Researcher: How does a nanobody hold a surface where amides and acids mingle with leucine, valine and aromatic rings? Polar groups need partners when they leave water, while hydrocarbon needs cover. That is the problem posed by this site on a TNase-like domain-containing protein from Rickettsiales bacterium TMED131.

The target is: MSSCIYCCFTFHTYRRSIQNRTNEQPTPFVIPITQGKVIKVYDGDTITVQFKLPYKKSKLYKISVRLNGIDCPELKTKNAIEKECSQIAKQKVSDLLMGKTVHFKNVSMEKYGRLLADVYYNGKSVNQWLLDNHLAINYDGGTKQPPDNWMEFYNSVTFVEF

The starting nanobody is: QVQLVESGGGLVQAGGSLRLSCAASGFTGSIVNMAWYRQAPGKEREWVAAIRTSGGSTRYADSVKGRFTISRDNAKNTVYLQMNSLKPEDTAVYYCNVGARTGRYSQDQYWGQGTQVTVSA

Predicted complex (target, then binder):
């Protein structure tokens, strides 16, 4: 699949490559990237990365990335305690990742067009780091079960730098 | 099956001491953090102290700092709470809490059944 993408941008080669292989079954498209540079941190579990597709002369693209399997305190909430904790989570992720290259594992597309991924920096999981520091909870897409008091939850562990 | 077994609660006079223990067993993943919470009658549960399993860093709620010491036996997945200079305000059910990695992208919270501490004037 990836090598066909590299070949597809000559006029004749592309046209032939999409028409051949009548025995080949198509698979759903997954964006074929493994890394990107962080250019924005929206909150603790959502970042924006820039990347190029794996073909010669690819344009520079951006995409929003949701950290898989976790939920950080909500940035837009009426709960002042949760909002304070959300700003901490955002700042910690920003301090760690802004301007840095991250690597992705287990990449898929989220329902609204975001990339859903495990995010790694220097070989270590950012998803797990947030969980271990009580700046996120487990989340599988079902009903959220947030802490009763996000700041008490955060304070109940010693923060450990990445 | 995960089990948290608390012990060491009881009745003590003000100014006295107690030592709580919580033995954690049945975990298939890594324990990350161990903590004590307490709940007095008619009040919300509150965090008391916590210890990281890696590095042994500790934290305390202001109401107990200087009087309580949390410690851990690295070999046994057992956490202790040494409670000195006890006050009637410390009367509560004390709960052991363990945060553990049990799968990919997880830190699940486990709770013990609690042990009663009663401090008489």
């Amino acid at each position: 699949m990836s090598s066909c993408i590299y070949c597809c941008f000559t006029f004749h080669t592309y046209r032939r490559s999409i028409q051949n292989r009548t025995n080949e079954q198509p698979t759903p498209f997954v964006i074929p990237i493994t890394q990107g540079k962080v250019i924005k941190v929206y909150d603790g579990d959502t970042i924006t990365v820039q990347f190029k597709l794996p073909y010669k002369k690819s344009k520079l693209y951006k995409i929003s990335v949701r950290l898989n399997g976790i939920d950080c305190p909500e940035l837009k909430t009426k709960n002042a305690i949760e909002k304070e904790c959300s700003q901490i989570a955002k700042q910690k992720v920003s301090d760690l990742l802004m301007g840095k290259t991250v690597h992705f594992k287990n990449v898929s597309m989220e329902k609204y067009g975001r990339l859903l991924a495990d995010v790694y920096y220097n070989g270590k999981s950012v998803n797990q780091w947030l969980l271990d520091n009580h700046l996120a909870i487990n989340y599988d897409g079902g009903t959220k079960q947030p802490p009763d008091n996000w700041m008490e939850f955060y304070n109940s562990v010693t923060f450990v730098e990445f | 099956q995960v089990q948290l077994v608390e012990s060491g609660g009881g009745l003590v006079q003000a100014g006295g001491s107690l030592r709580l223990s919580c033995a954690a067993s049945g975990f298939t993943g890594s324990i990350v953090n161990m903590a004590w919470y307490r709940q007095a009658p008619g009040k919300e549960r509150e965090w008391v102290a916590a210890i990281r399993t890696s590095g042994g860093s500790t934290r305390y709620a202001d109401s107990v700092k200087g009087r309580f010491t949390i410690s851990r036996d690295n070999a046994k997945n057992t956490v202790y709470l040494q409670m000195n200079s006890l006050k009637p305000e410390d009367t509560a059910v004390y709960y052991c809490n363990v945060g553990a990695r049990t799968g990919r992208y997880s830190q699940d919270q486990y709770w013990g059944q609690g042990t009663q501490v009663t401090v008489s004037a």

Modeller: All structures and outcomes here are computed, with no affinity measured. Numbering runs sequentially along each chain, with no antibody scheme. Every swap is in the binder, and each trial is compared with the template, the best design so far.

Researcher: What do Gly99Ala, Arg101Lys and Ser106Gly do together in CDR3?

Modeller: They rank far worse, with no dependable pose. In the template, Arg101 forms a salt bridge with target Asp132, Ser106 hydrogen-bonds through its backbone to target Gln128, and Gly99 has no steady contact. No single swap can be blamed.

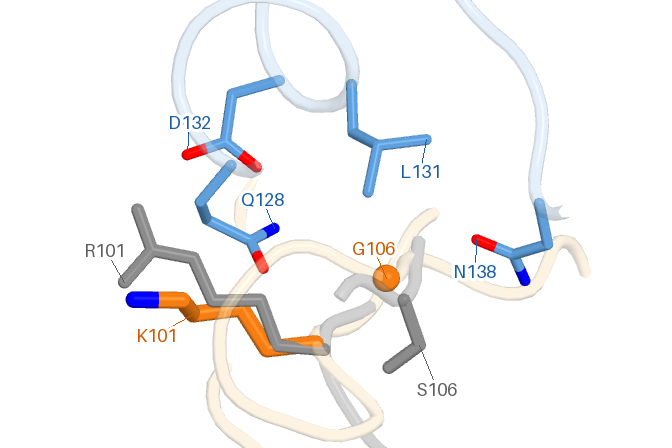
Ser106Gly and Arg101Lys on the template's pose near target Gln128 and Asp132, with old side chains gray, new ones orange and target residues blue. Throughout, dashed lines are the polar contacts of just the one model drawn; some don't hold up in repeat predictions, and the text doesn't count them.

Researcher: And Arg101Lys alone?

Modeller: It is a large predicted loss, and the pose is uncertain. Arginine lies against target Gln128 besides pairing with Asp132. Lysine keeps the charge, so charge alone seems insufficient.

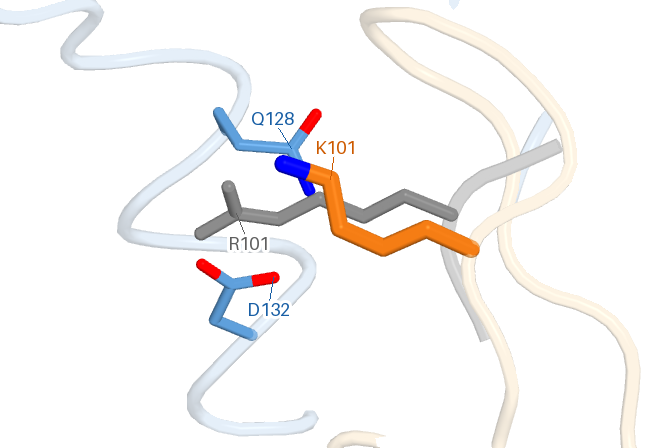
Arg101Lys beside target Gln128 and Asp132.

Researcher: What about Tyr105Pro in CDR3?

Modeller: The calculation favors it, and it joins the template. Tyrosine hydrogen-bonds to target Asn106 and Asp118 and touches Asn127. Proline gives up those bonds and rests against target Asn127 and Gln128. Its compact ring may steady the loop beside that helix.

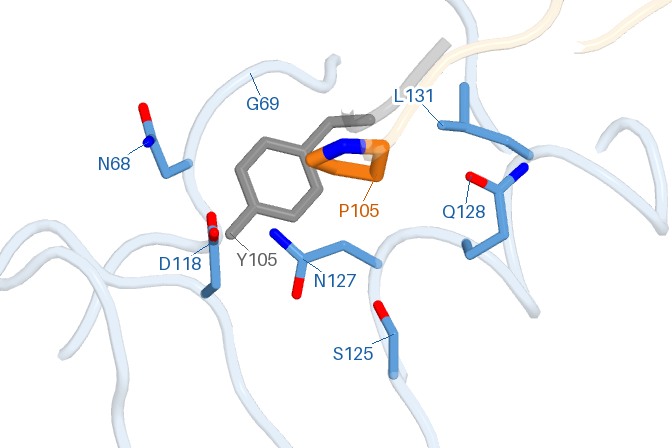
Tyr105Pro with target Asp118, Asn127 and Gln128.

Researcher: How does its neighbor take Ser106Leu?

Modeller: That is expected to hurt badly, and no reliable pose emerges. Serine's bond to target Gln128 uses backbone, which leucine also has, so the contacts don't explain the loss.

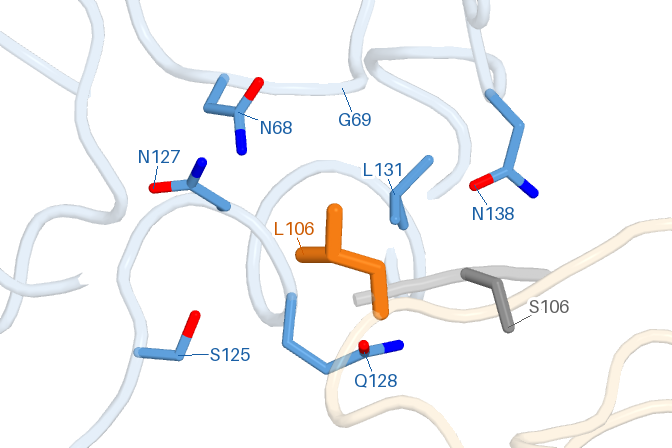
Ser106Leu near target Gln128, Leu131 and Asn138.

Researcher: Suppose Ser106Leu comes with Ser30Glu and Gln109Phe?

Modeller: The trio is strongly disfavored, leaving the pose unresolved. Ser30 in CDR1 has no steady contact, and Gln109 in CDR3 only grazes target His134 and Phe153. Changing these peripheral residues does not offset the leucine.

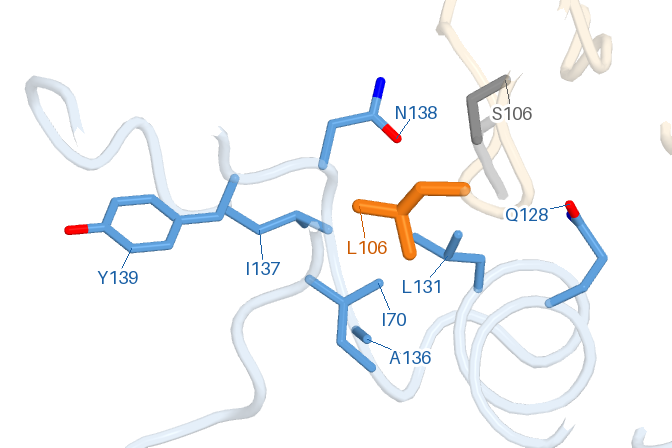
Ser106Leu on the template's pose near target Gln128 and Asn138.

Researcher: And Arg101Leu, Ser106Thr and Gln107Thr?

Modeller: They rank far worse, without a trustworthy pose. Gln107 hydrogen-bonds to target Asp132, His134 and the Leu131 backbone, and through its own backbone to Asn138. Threonine may be too short for that network, but the other CDR3 swaps cloud the cause.

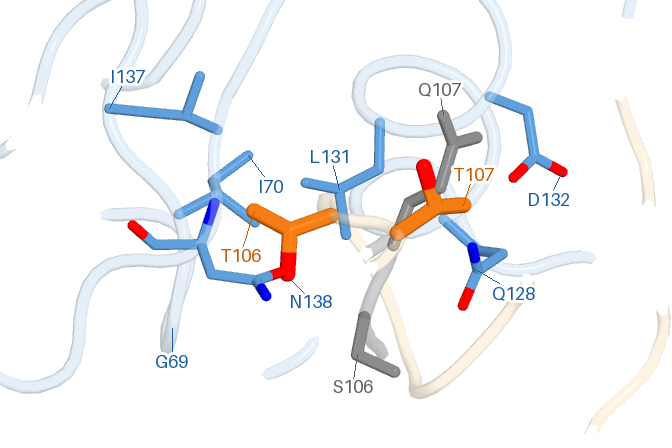
Gln107Thr and Ser106Thr on the template's pose near target Leu131, Asp132 and Asn138.

Researcher: What does Arg52Tyr do in CDR2?

Modeller: It brings a large predicted loss and an uncertain pose. Arginine hydrogen-bonds to target Asn133 and the backbones of Asp132 and Thr158, while lying along Val157, Thr158 and Val160. A rigid ring with a hydroxyl probably cannot match that reach and range of hydrogen bonding.

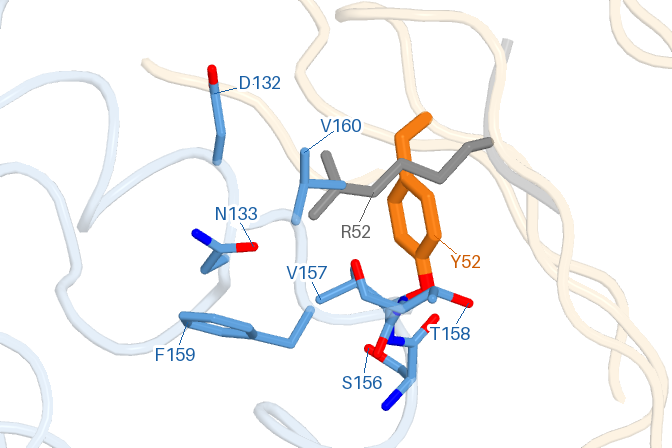
Arg52Tyr among target Asp132, Asn133, Thr158 and Val160.

Researcher: How about Arg104Pro, Ser106Leu and Gln107Tyr in CDR3?

Modeller: Together they are a predicted gain, and all enter the template. Arg104 has no steady contact by this stage, and proline just brushes target Gln128. Leu106 keeps the backbone bond to Gln128 and adds contact with target Asn138. Tyr107 trades glutamine's bonds to target Leu131 and Asp132 for ring packing against them and His134, still hydrogen-bonding to His134 and Asn138.

Since leucine alone is disfavored, its effect appears to depend on its neighbors. Broader packing may help, but no swap earns separate credit.

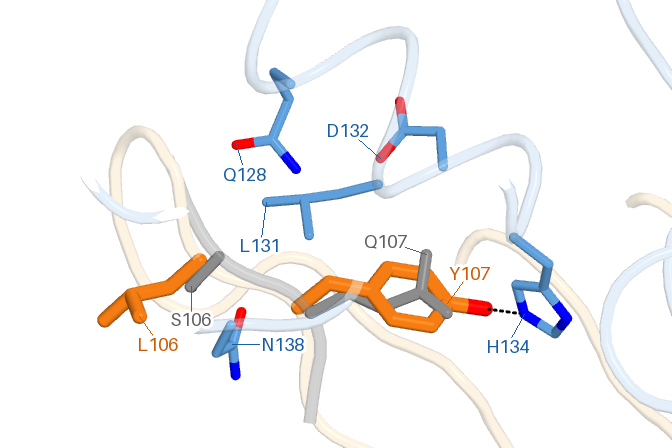
Gln107Tyr and Ser106Leu with target Gln128, Leu131, Asp132, His134 and Asn138.

Researcher: What happens with Val32Ser in CDR1?

Modeller: It ranks far worse. Valine sits against target Asp132, whereas serine makes no steady contact, and binder Arg52 newly touching target Thr158 does not compensate. Valine's branched bulk probably fills space that serine leaves open.

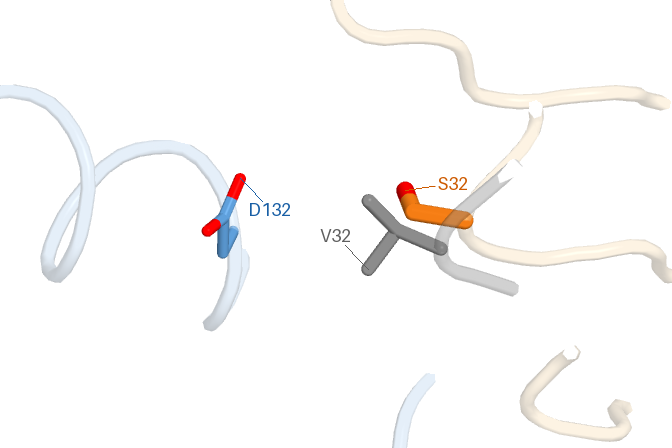
Val32Ser beside target Asp132.

Researcher: And Ala50Asp in CDR2?

Modeller: The calculation strongly disfavors it and finds no convincing pose. Alanine lightly touches target Ser156. Aspartate may crowd this spot or bury a charge without a partner.

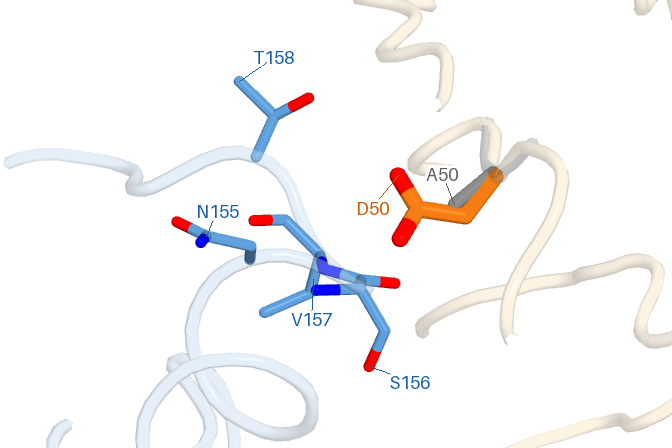
Ala50Asp on the template's pose near target Ser156 and Val157.

Researcher: What if Arg101Glu reverses a charge?

Modeller: It ranks about the same, so the template stays. Glutamate loses the salt bridge and sits near the like charge of target Asp132, yet touches it and Gln128. Framework Trp47 also loses contact with target Asn155. The bridge looks dispensable in this template, and the contacts don't explain why glutamate is tolerated when lysine, in the starting design, is not.

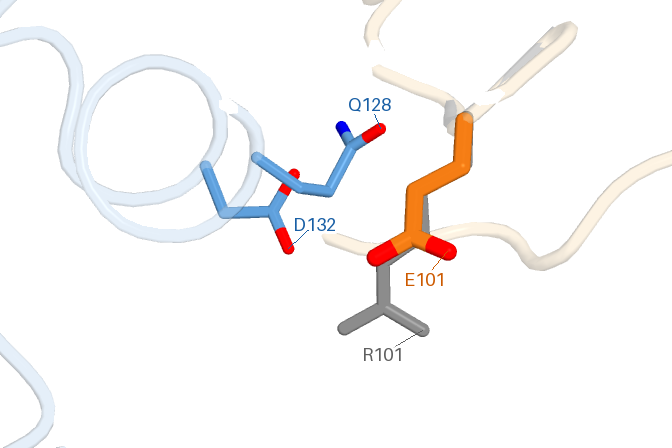
Arg101Glu beside target Gln128 and Asp132.

Researcher: What about Thr58Gly in CDR2?

Modeller: There is no clear predicted change, and it is not kept. Threonine's faint contact with target Thr158 disappears, as do binder Ser57's contact there and binder Arg59's bond to the target Val157 backbone. This edge seems to have some slack.

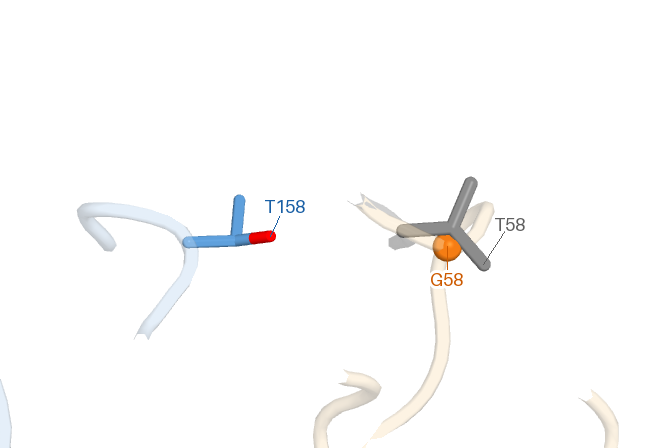
Thr58Gly beside target Thr158.

Researcher: How do Asn33Leu, Pro105Met and Asp108Asn fare?

Modeller: They are expected to hurt greatly, and the pose is unreliable. Leucine cannot reproduce the side-chain hydrogen bonding of Asn33, which bonds to the target Ser156 backbone. Methionine removes proline's constraint, and asparagine alters the partner of target Asn138. Any of these could matter.

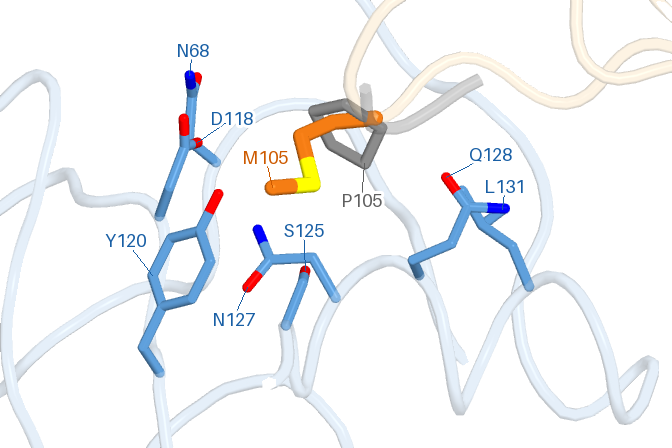
Pro105Met near target Asn127 and Gln128.

Researcher: And Ser57Ile, Pro105Phe and Gln109Asn?

Modeller: That set is a large predicted loss. Ile57 still touches target Thr158, and Asn109 remains marginal. Phe105 leaves target Asn127 and Gln128 for Asp118, Tyr120 and Ser125. Binder Leu106 loses its bond to Gln128, while binder Trp47 and Arg59 also shed contacts. The ring may draw CDR3 away from the helix, though it is not tested alone.

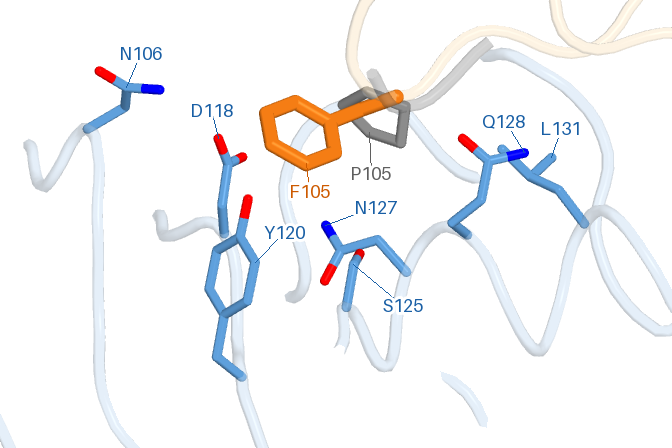
Pro105Phe with target Asp118, Tyr120, Ser125, Asn127 and Gln128.

Researcher: What does Asn33Asp do in CDR1?

Modeller: It ranks far worse, with no settled pose. Asparagine touches target Val157 and probably donates its hydrogen bond to the Ser156 carbonyl. Aspartate has nearly the same shape but lacks that donor, as leucine does, and adds charge near target Asp132.

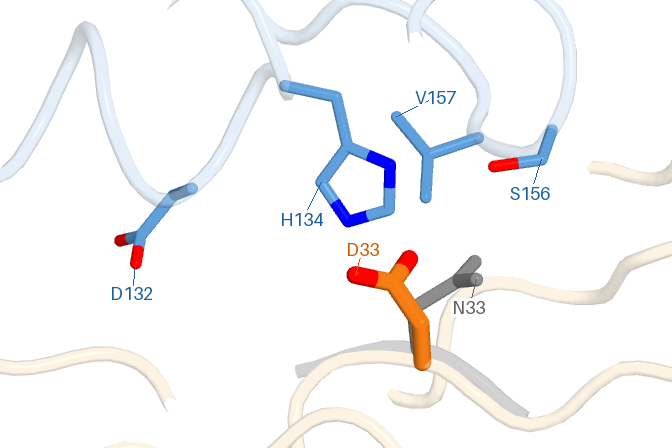
Asn33Asp near target Asp132, Ser156 and Val157.

Researcher: What about Arg52Tyr with Pro105Arg and Leu106Ser?

Modeller: These are heavily disfavored, and placement is uncertain. They remove the residues that meet target Asn133 and Thr158, Asn127, and Asn138 respectively. Arg52Tyr alone is already a large predicted loss, so little can be inferred about the others.

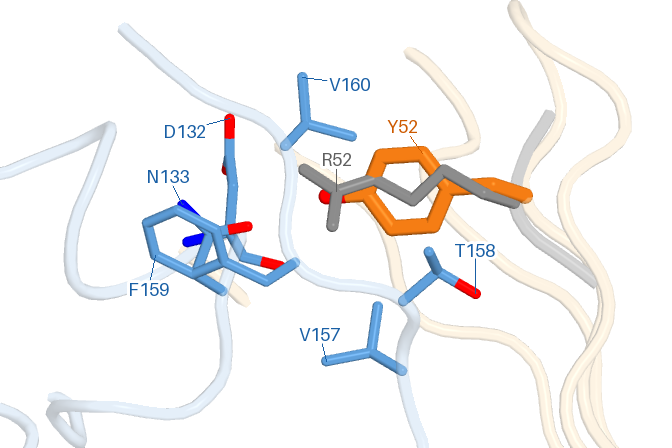
Arg52Tyr on the template's pose near target Asn133, Thr158 and Val160.

Researcher: And Arg52Lys, Arg101Gln and Leu106Ala?

Modeller: They are expected to hurt substantially, again without a credible pose. Lysine lacks arginine's broad bonding head for target Asn133 and Thr158, glutamine cannot form a salt bridge with Asp132, and alanine offers Asn138 less surface. Their shares cannot be separated.

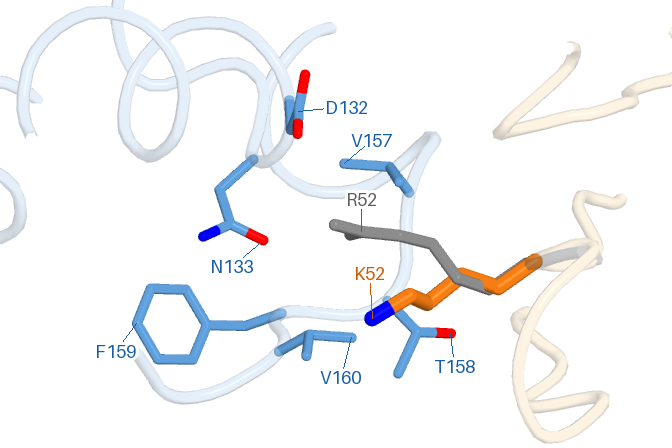
Arg52Lys on the template's pose near target Asn133, Thr158 and Val160.

Researcher: Which design comes out best overall?

Modeller: The one carrying Arg104Pro, Tyr105Pro, Ser106Leu and Gln107Tyr. It ranks far better than the start and has a confidently predicted interface.

Its sequence is: QVQLVESGGGLVQAGGSLRLSCAASGFTGSIVNMAWYRQAPGKEREWVAAIRTSGGSTRYADSVKGRFTISRDNAKNTVYLQMNSLKPEDTAVYYCNVGARTGPPLYDQYWGQGTQVTVSA

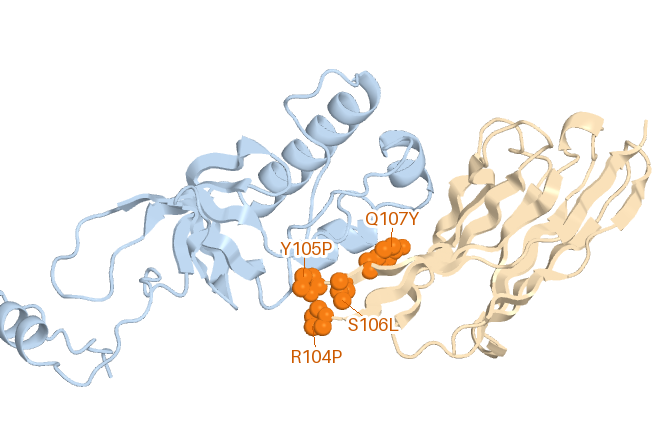
The final complex, target pale blue and binder pale orange, with side chains that differ from the start as orange spheres.

Researcher: So what does this target want from a binder?

Modeller: The predictions favor Val32's branched bulk against target Asp132, Asn33's neutral amide at the Ser156 backbone, and Arg52's long donor side chain between Asn133 and Thr158. In CDR3 they favor Pro105 against target Asn127 and Gln128, with Pro104, Leu106 and Tyr107 as a set whose leucine and tyrosine cover Asn138, Leu131 and His134. Binder Trp47 and Arg59 meet the target around Asn155, and Asp108 bonds to Asn138, though none is changed alone.

They argue against aspartate at binder positions 33 and 50, serine at 32, tyrosine at 52, and Leu106 without its accompanying swaps. At 101, arginine and glutamate rank alike while lysine is disfavored, so charge matching alone is a poor guide.